Fitting a nanobody to a helix-turn-helix protein

The site on this helix-turn-helix protein poses a problem of mixed chemistry. Its largely helical surface sets hydrophobic side chains beside acidic and basic ones, so a binder has to cover greasy patches without burying a charge that lacks a partner. All structures here are predictions, and each change in binding is a computational model's judgment of them rather than a measurement.

Target sequence: MDYDKPLTKKQCELFAFMLKQKRIVNKVTLKELGSKLGYSIATISNWENLKSAPDLYNVEDVATYFNLPLNVFIGEG

Starting nanobody: EVQLLESGGGEVQPGGSLRLSCAASGFSISNYNMSWYRQAPGKQREWVSTILTGGTLLYAESVKGRFTISRDNAKNTLYLQMSSLRAEDTAVYYCAAILDTSGSDSYDSEPPEIYWGQGTLVTVKP

The predicted pose of the binder on its target:
Amino acid sequence: MDYDKPLTKKQCELFAFMLKQKRIVNKVTLKELGSKLGYSIATISNWENLKSAPDLYNVEDVATYFNLPLNVFIGEG
Amino acid sequence: EVQLLESGGGEVQPGGSLRLSCAASGFSISNYNMSWYRQAPGKQREWVSTILTGGTLLYAESVKGRFTISRDNAKNTLYLQMSSLRAEDTAVYYCAAILDTSGSDSYDSEPPEIYWGQGTLVTVKP
């Protein structure tokens, strides 16, 4: 995985959708997730609303939080 | 009142096809991301496919190339065309929407809910 390569638009869209879905299913607020991962509420909200793109390190943090493989959030390359 | 009503499930041979429908009421499906999920006996409910409001189609790897999500906004109906069906596709299929009318920055809003249909059973004979 090339951690310096920007995510594609489709990867960002999948990540935004899956982040919100997993957060809601697990009843995790933006505040709770931000506190655990060290991101502001605004940062996470911007990913979910496609106002900013995460990098692959951000995706890894989220995937680790939910104990899921990376490909759940961005698919396979 | 928000309602999602799935139909089109049934029994099919391996390699067969089915089209699932989800009639929505209480909201316009064109304004929200719409999804299909499925749950096989003894397994967790898993995501299958989503159509985003902008029209992007997303698929789980296990169904790419075999399933097609679509919608008819005039009929307020979501579809899942399934082809090349396999025994492992046997599950109850659910239509779902996340109805979030709050702003993206709301910390105090009630969490958005996933609204589920009742499910429609698809059985692919061994």
């Amino acid at each position: 995985m090339d951690y310096d390569k920007p995510l594609t638009k489709k990867q960002c869209e999948l990540f935004a959708f899956m982040l919100k879905q997993k957060r809601i299913v697990n009843k995790v607020t933006l505040k709770e997730l931000g506190s655990k991962l060290g991101y502001s509420i605004a940062t996470i909200s911007n990913w979910e609303n496609l106002k900013s793109a995460p990098d692959l390190y951000n995706v890894e943090d989220v995937a680790t939080y939910f104990n899921l493989p990376l490909n759940v959030f961005i698919g396979e390359g | 009142e928000v309602q999602l009503l799935e139909s089109g499930g049934g029994e099919v041979q391996p390699g067969g096809s089915l089209r699932l429908s989800c009639a929505a009421s209480g909201f316009s499906i064109s304004n929200y991301n719409m999804s299909w999920y499925r749950q096989a006996p003894g397994k967790q409910r898993e995501w299958v496919s989503t159509i985003l409001t902008g029209g992007t189609l997303l698929y789980a790897e296990s169904v790419k190339g075999r399933f097609t999500i679509s919608r008819d906004n005039a009929k307020n109906t979501l579809y899942l065309q399934m082809s090349s069906l396999r025994a492992e596709d046997t599950a109850v299929y659910y239509c779902a929407a996340i109805l979030d009318t709050s702003g993206s920055d709301s910390y105090d809003s009630e969490p958005p809910e996933i609204y589920w249909g009742q499910g429609t059973l698809v059985t692919v004979k061994p």

Residues are numbered sequentially along each chain, not by an antibody scheme. Each round mutates the current lead, which at first is the starting nanobody.

What does S104D in CDR3 do? Predicted binding is weaker. The binder's Ser104 rests against target Asn49 and hydrogen bonds to target Lys51, with a backbone hydrogen bond to target Ser45. Aspartate might seem a natural partner for lysine, but the mutant has no reliable bound arrangement, so disruption of these polar contacts is only a guess.

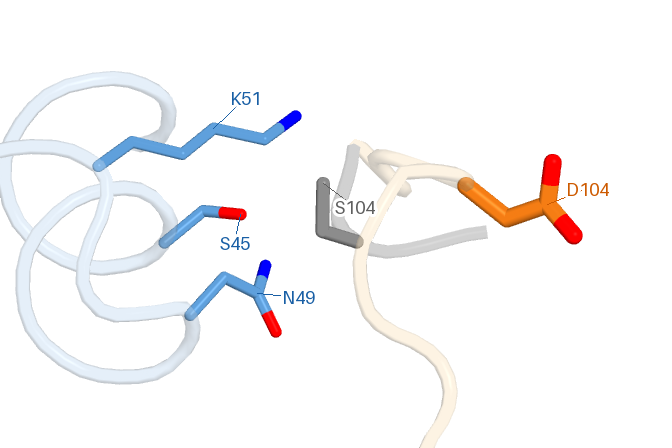
S104D beside target Ser45, Asn49 and Lys51, with the old side chain gray, the new one orange and target residues blue. These views use one predicted model apiece and draw its polar contacts as dashes; the text counts only contacts that most of the models share.

How does I98T, also in CDR3, fare? It scores below the current lead. The binder's Ile98 packs against target Ile24, and the threonine version cannot be placed with confidence. A smaller, more polar side chain probably covers this hydrophobic spot less well.

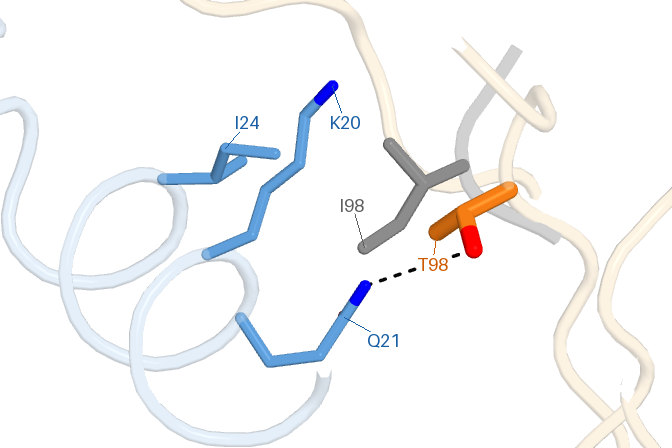
I98T with target Lys20, Gln21 and Ile24.

What happens with L52K in CDR2 and D105S in CDR3 together? The pair is predicted to bind far more weakly. The binder's Leu52 lies against target Glu13, while its Asp105 has no lasting contact. The mutant's placement is uncertain, and this round alone cannot divide the blame.

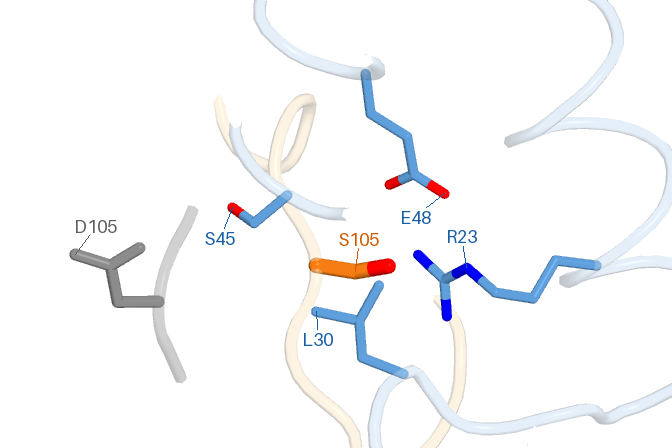
D105S, with the variant laid onto the earlier design's pose, near target Arg23, Leu30, Ser45 and Glu48.

What about L99W in CDR3? The modelled interaction gets weaker. The binder's Leu99 makes no consistent contact with the target, and the tryptophan variant yields no dependable complex, so the contacts do not explain the loss.

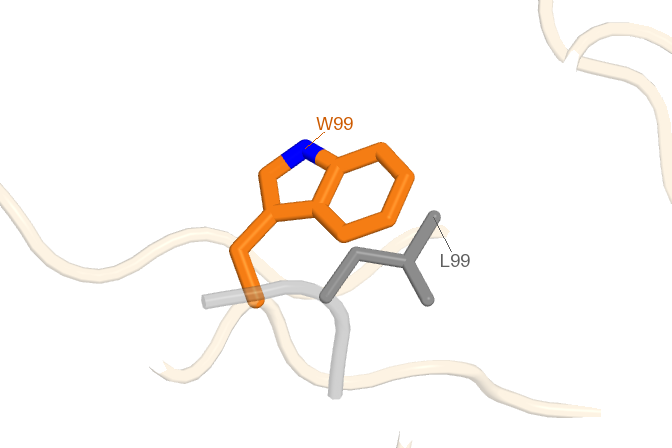
L99W, with no target residue close enough to draw.

How does the nanobody respond to T56E in CDR2? It becomes a far poorer predicted binder. Its Thr56 touches target Glu13 and hydrogen bonds to it. The new geometry is unresolved, but glutamate removes the hydroxyl donor and would put one negative charge beside another, a likely source of repulsion.

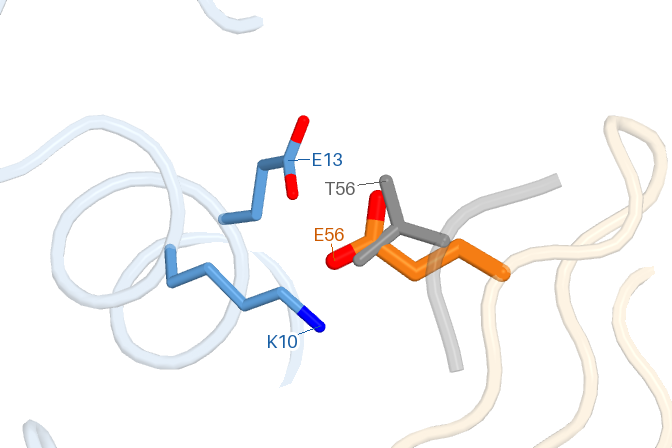
T56E with target Lys10 and Glu13.

And T56L at the same position? Predicted binding is weaker, again without a trustworthy structure. Leucine avoids the like charge but cannot hydrogen bond to target Glu13. Together, the two mutations suggest that losing the hydroxyl is costly and that adding an acid costs more.

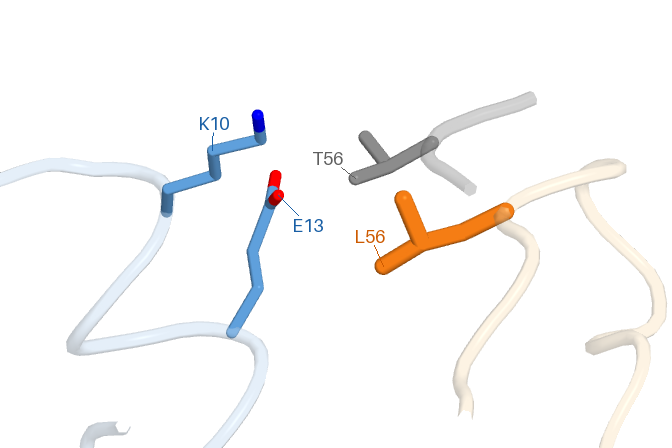
T56L with target Lys10 and Glu13.

What does L52K do by itself? It scores far below the current lead, which is still the starting nanobody, so it could account for the earlier loss without D105S. Lysine might have turned leucine's contact with target Glu13 into a salt bridge, but no convincing complex emerges. With target Phe17 nearby, this position may need a hydrophobic side chain more than a complementary charge.

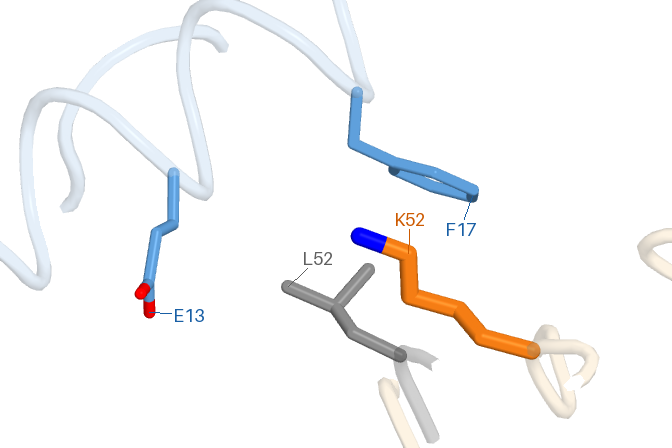
L52K with target Glu13 and Phe17.

What comes of pairing N33W in CDR1 with P112D in CDR3? The result is a better predicted binder, and both mutations are carried forward. The binder's Asn33 only grazes target Phe17, whereas Trp33 spreads over target Ala16, Phe17 and Lys20. Its Asp112 keeps proline's contact with target Ile24 and adds salt bridges to target Lys20 and Arg23. Elsewhere, binder Ile98 gains contact with target Phe17, and binder Asp100 stops packing against target Lys20. A broad ring suits the nonpolar surface and an acid suits the basic pair, but neither can be credited separately.

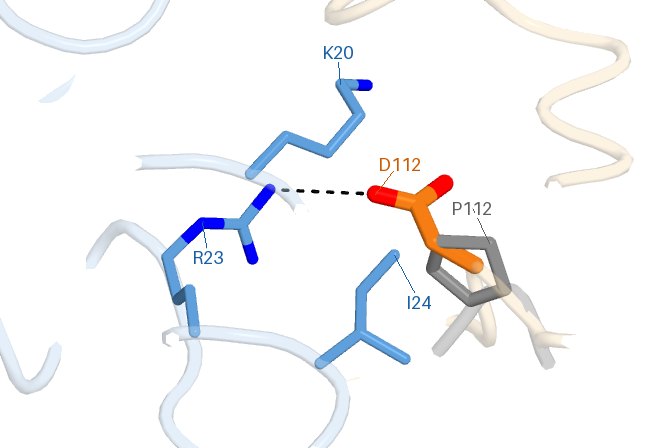
P112D with target Lys20, Arg23 and Ile24.

How do S109I and I114N, both in CDR3, compare with this lead? They score below it. The binder's Ser109 just brushes target Thr29, and Ile109 finds no steady partner. Its Asn114 still meets target Ile24, as Ile114 does. Binder Ile98 shifts from target Phe17 to Gln21, and backbone hydrogen bonds appear from binder Leu99 to target Lys20 and from binder Ser102 to target Asn49. A polar amide against a hydrophobic side chain may outweigh these gains, though I114N is not tested alone.

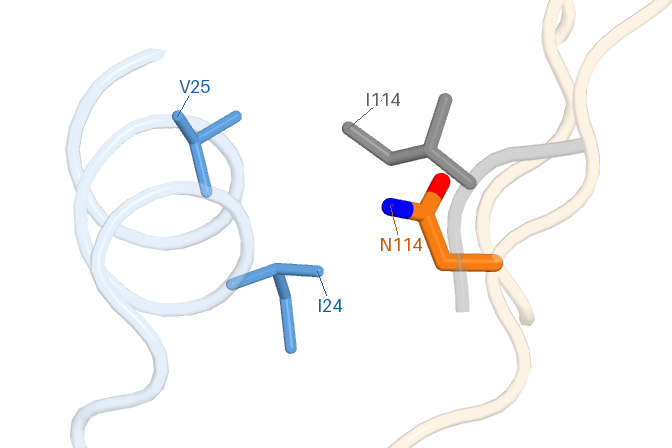
I114N with target Ile24 and Val25.

What is the effect of S109T? Predicted binding is about the same, and the current lead stays. Serine and threonine both merely skim target Thr29, so the extra methyl group seems to have little to act on.

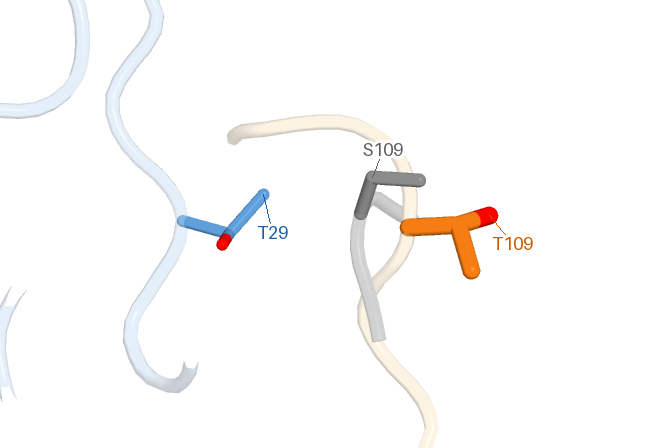
S109T with target Thr29.

What about S28T in CDR1 with T53S in CDR2? The modelled interaction is essentially unchanged, and neither is kept. Both are conservative swaps at binder positions that make no regular contact with the target before or after.

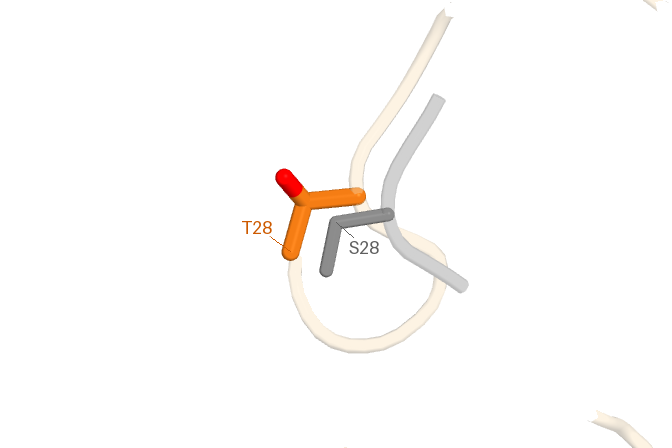
S28T, with no target residue close enough to draw.

How does S35T in CDR1 turn out? This variant is predicted to bind more tightly and becomes the current lead. The binder's Ser35 hardly reaches target Phe17, while Thr35 sits against it, suggesting that the added methyl fills a small gap. Binder Ile98 trades target Phe17 for Gln21, and target Lys20 gains a backbone hydrogen bond with binder Leu99 and a hydrogen bond with binder Thr101. These adjustments may contribute too.

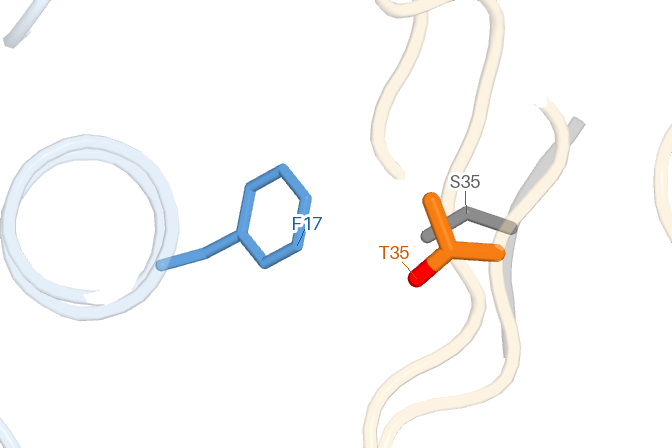
S35T with target Phe17.

What follows from S102E in CDR3? Predicted binding is weaker, so serine stays. The binder's Ser102 makes backbone hydrogen bonds with target Asn49 and Lys51, but Glu102 has only glancing contact with either, and binder Ile98 loses touch with target Gln21. The longer side chain may keep the loop from settling close, despite the opposite charge on the lysine.

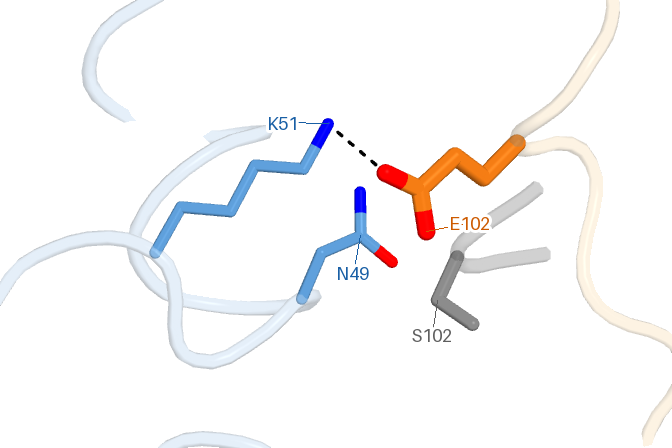
S102E, with the old binder laid onto the new pose, near target Asn49 and Lys51.

Where does T56S in CDR2 rank? It scores above the current lead and replaces it. The binder's Ser56 keeps the hydrogen bond to target Glu13 while giving up threonine's packing against target Lys10 and Glu13, and binder Leu58 now leans on that glutamate. Read alongside T56E and T56L, this suggests that the hydroxyl is what matters, and that dropping the methyl lets a neighbor fit more closely.

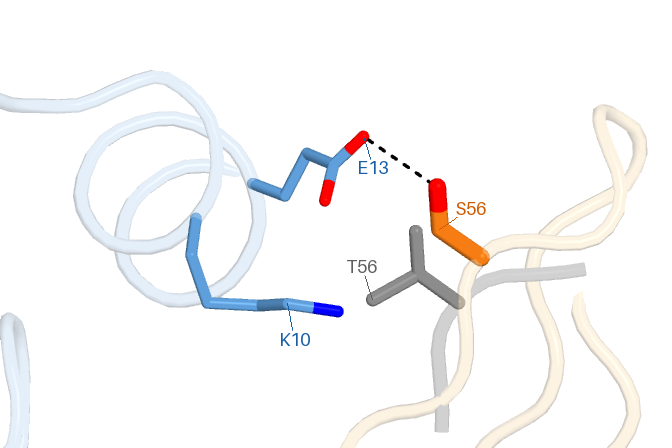
T56S with target Lys10 and Glu13.

What does I98M in CDR3 do? It scores about level with the current lead and is not adopted. The binder's Ile98 now contacts target Lys20 and Gln21, and Met98 reaches target Phe17 and Ile24 as well. A close approach of like charges, binder Glu61 and target Glu76, also disappears. The cost of ordering a flexible methionine may offset these apparent gains.

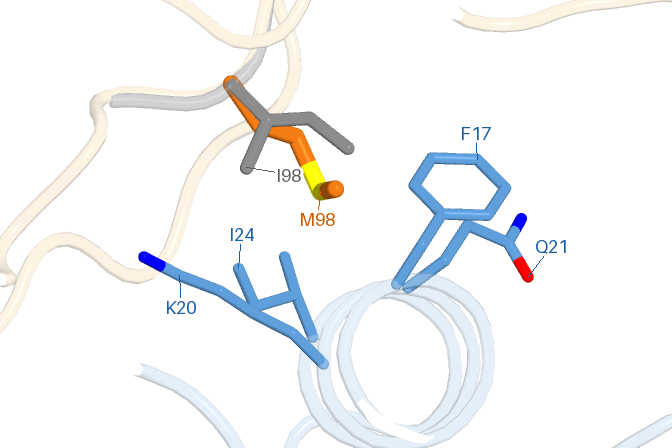
I98M with target Phe17, Lys20, Gln21 and Ile24.

How do Y107R and P111G in CDR3 perform together? The modelled interaction gets stronger, and both are kept. The binder's Tyr107 lies against target Ile41, Ala42 and Ser45, whereas Arg107 retains only Ala42. Its Pro111 has no stable contact, and Gly111 scarcely reaches target Lys20. Here too the like charges of binder Glu61 and target Glu76 are no longer close. The contacts do not readily explain the gain. Glycine may relax the loop, but either mutation could be responsible.

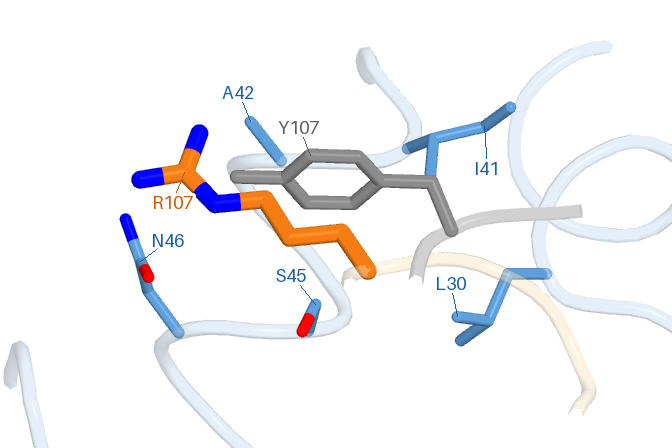
Y107R with target Leu30, Ile41, Ala42, Ser45 and Asn46.

Which design ranks highest overall? It carries N33W, S35T, T56S, Y107R, P111G and P112D. It is a far better predicted binder than the start, and its interface is modelled with confidence.

Final nanobody: EVQLLESGGGEVQPGGSLRLSCAASGFSISNYWMTWYRQAPGKQREWVSTILTGGSLLYAESVKGRFTISRDNAKNTLYLQMSSLRAEDTAVYYCAAILDTSGSDSRDSEGDEIYWGQGTLVTVKP

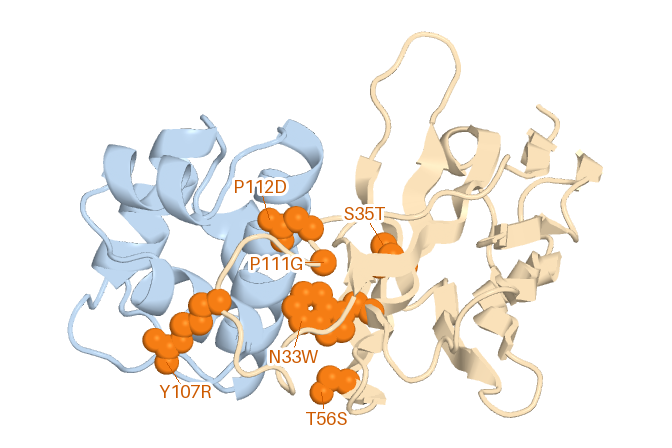
The whole final complex, with the target pale blue, the binder pale orange and side chains that differ from the start as orange spheres.

What does this target want from a binder? The predictions favor close nonpolar packing around target Phe17, supplied by the binder's Trp33, Thr35, Thr50, Leu58 and framework Trp47, with framework Tyr37 hydrogen bonding to target Gln21. Farther along that helix they favor a hydrophobic side chain at binder position 98, either isoleucine or methionine. On the evidence of paired mutations, they also favor an acid at binder 112 for target Arg23 and a hydrophobe at binder 114 for target Ile24.

Beside target Glu13, the preferred binder residues are leucine at 52 and a small hydroxyl side chain at 56. Near target Asn49 and Lys51, the predictions favor keeping the binder's serines at 102 and 104. They count most heavily against lysine at binder 52 and glutamate at 56, and also against leucine at 56, threonine at 98, tryptophan at 99 and acids at 102 or 104. In these models, a nearby opposite charge is not enough reason to give up good packing or an existing hydrogen bond.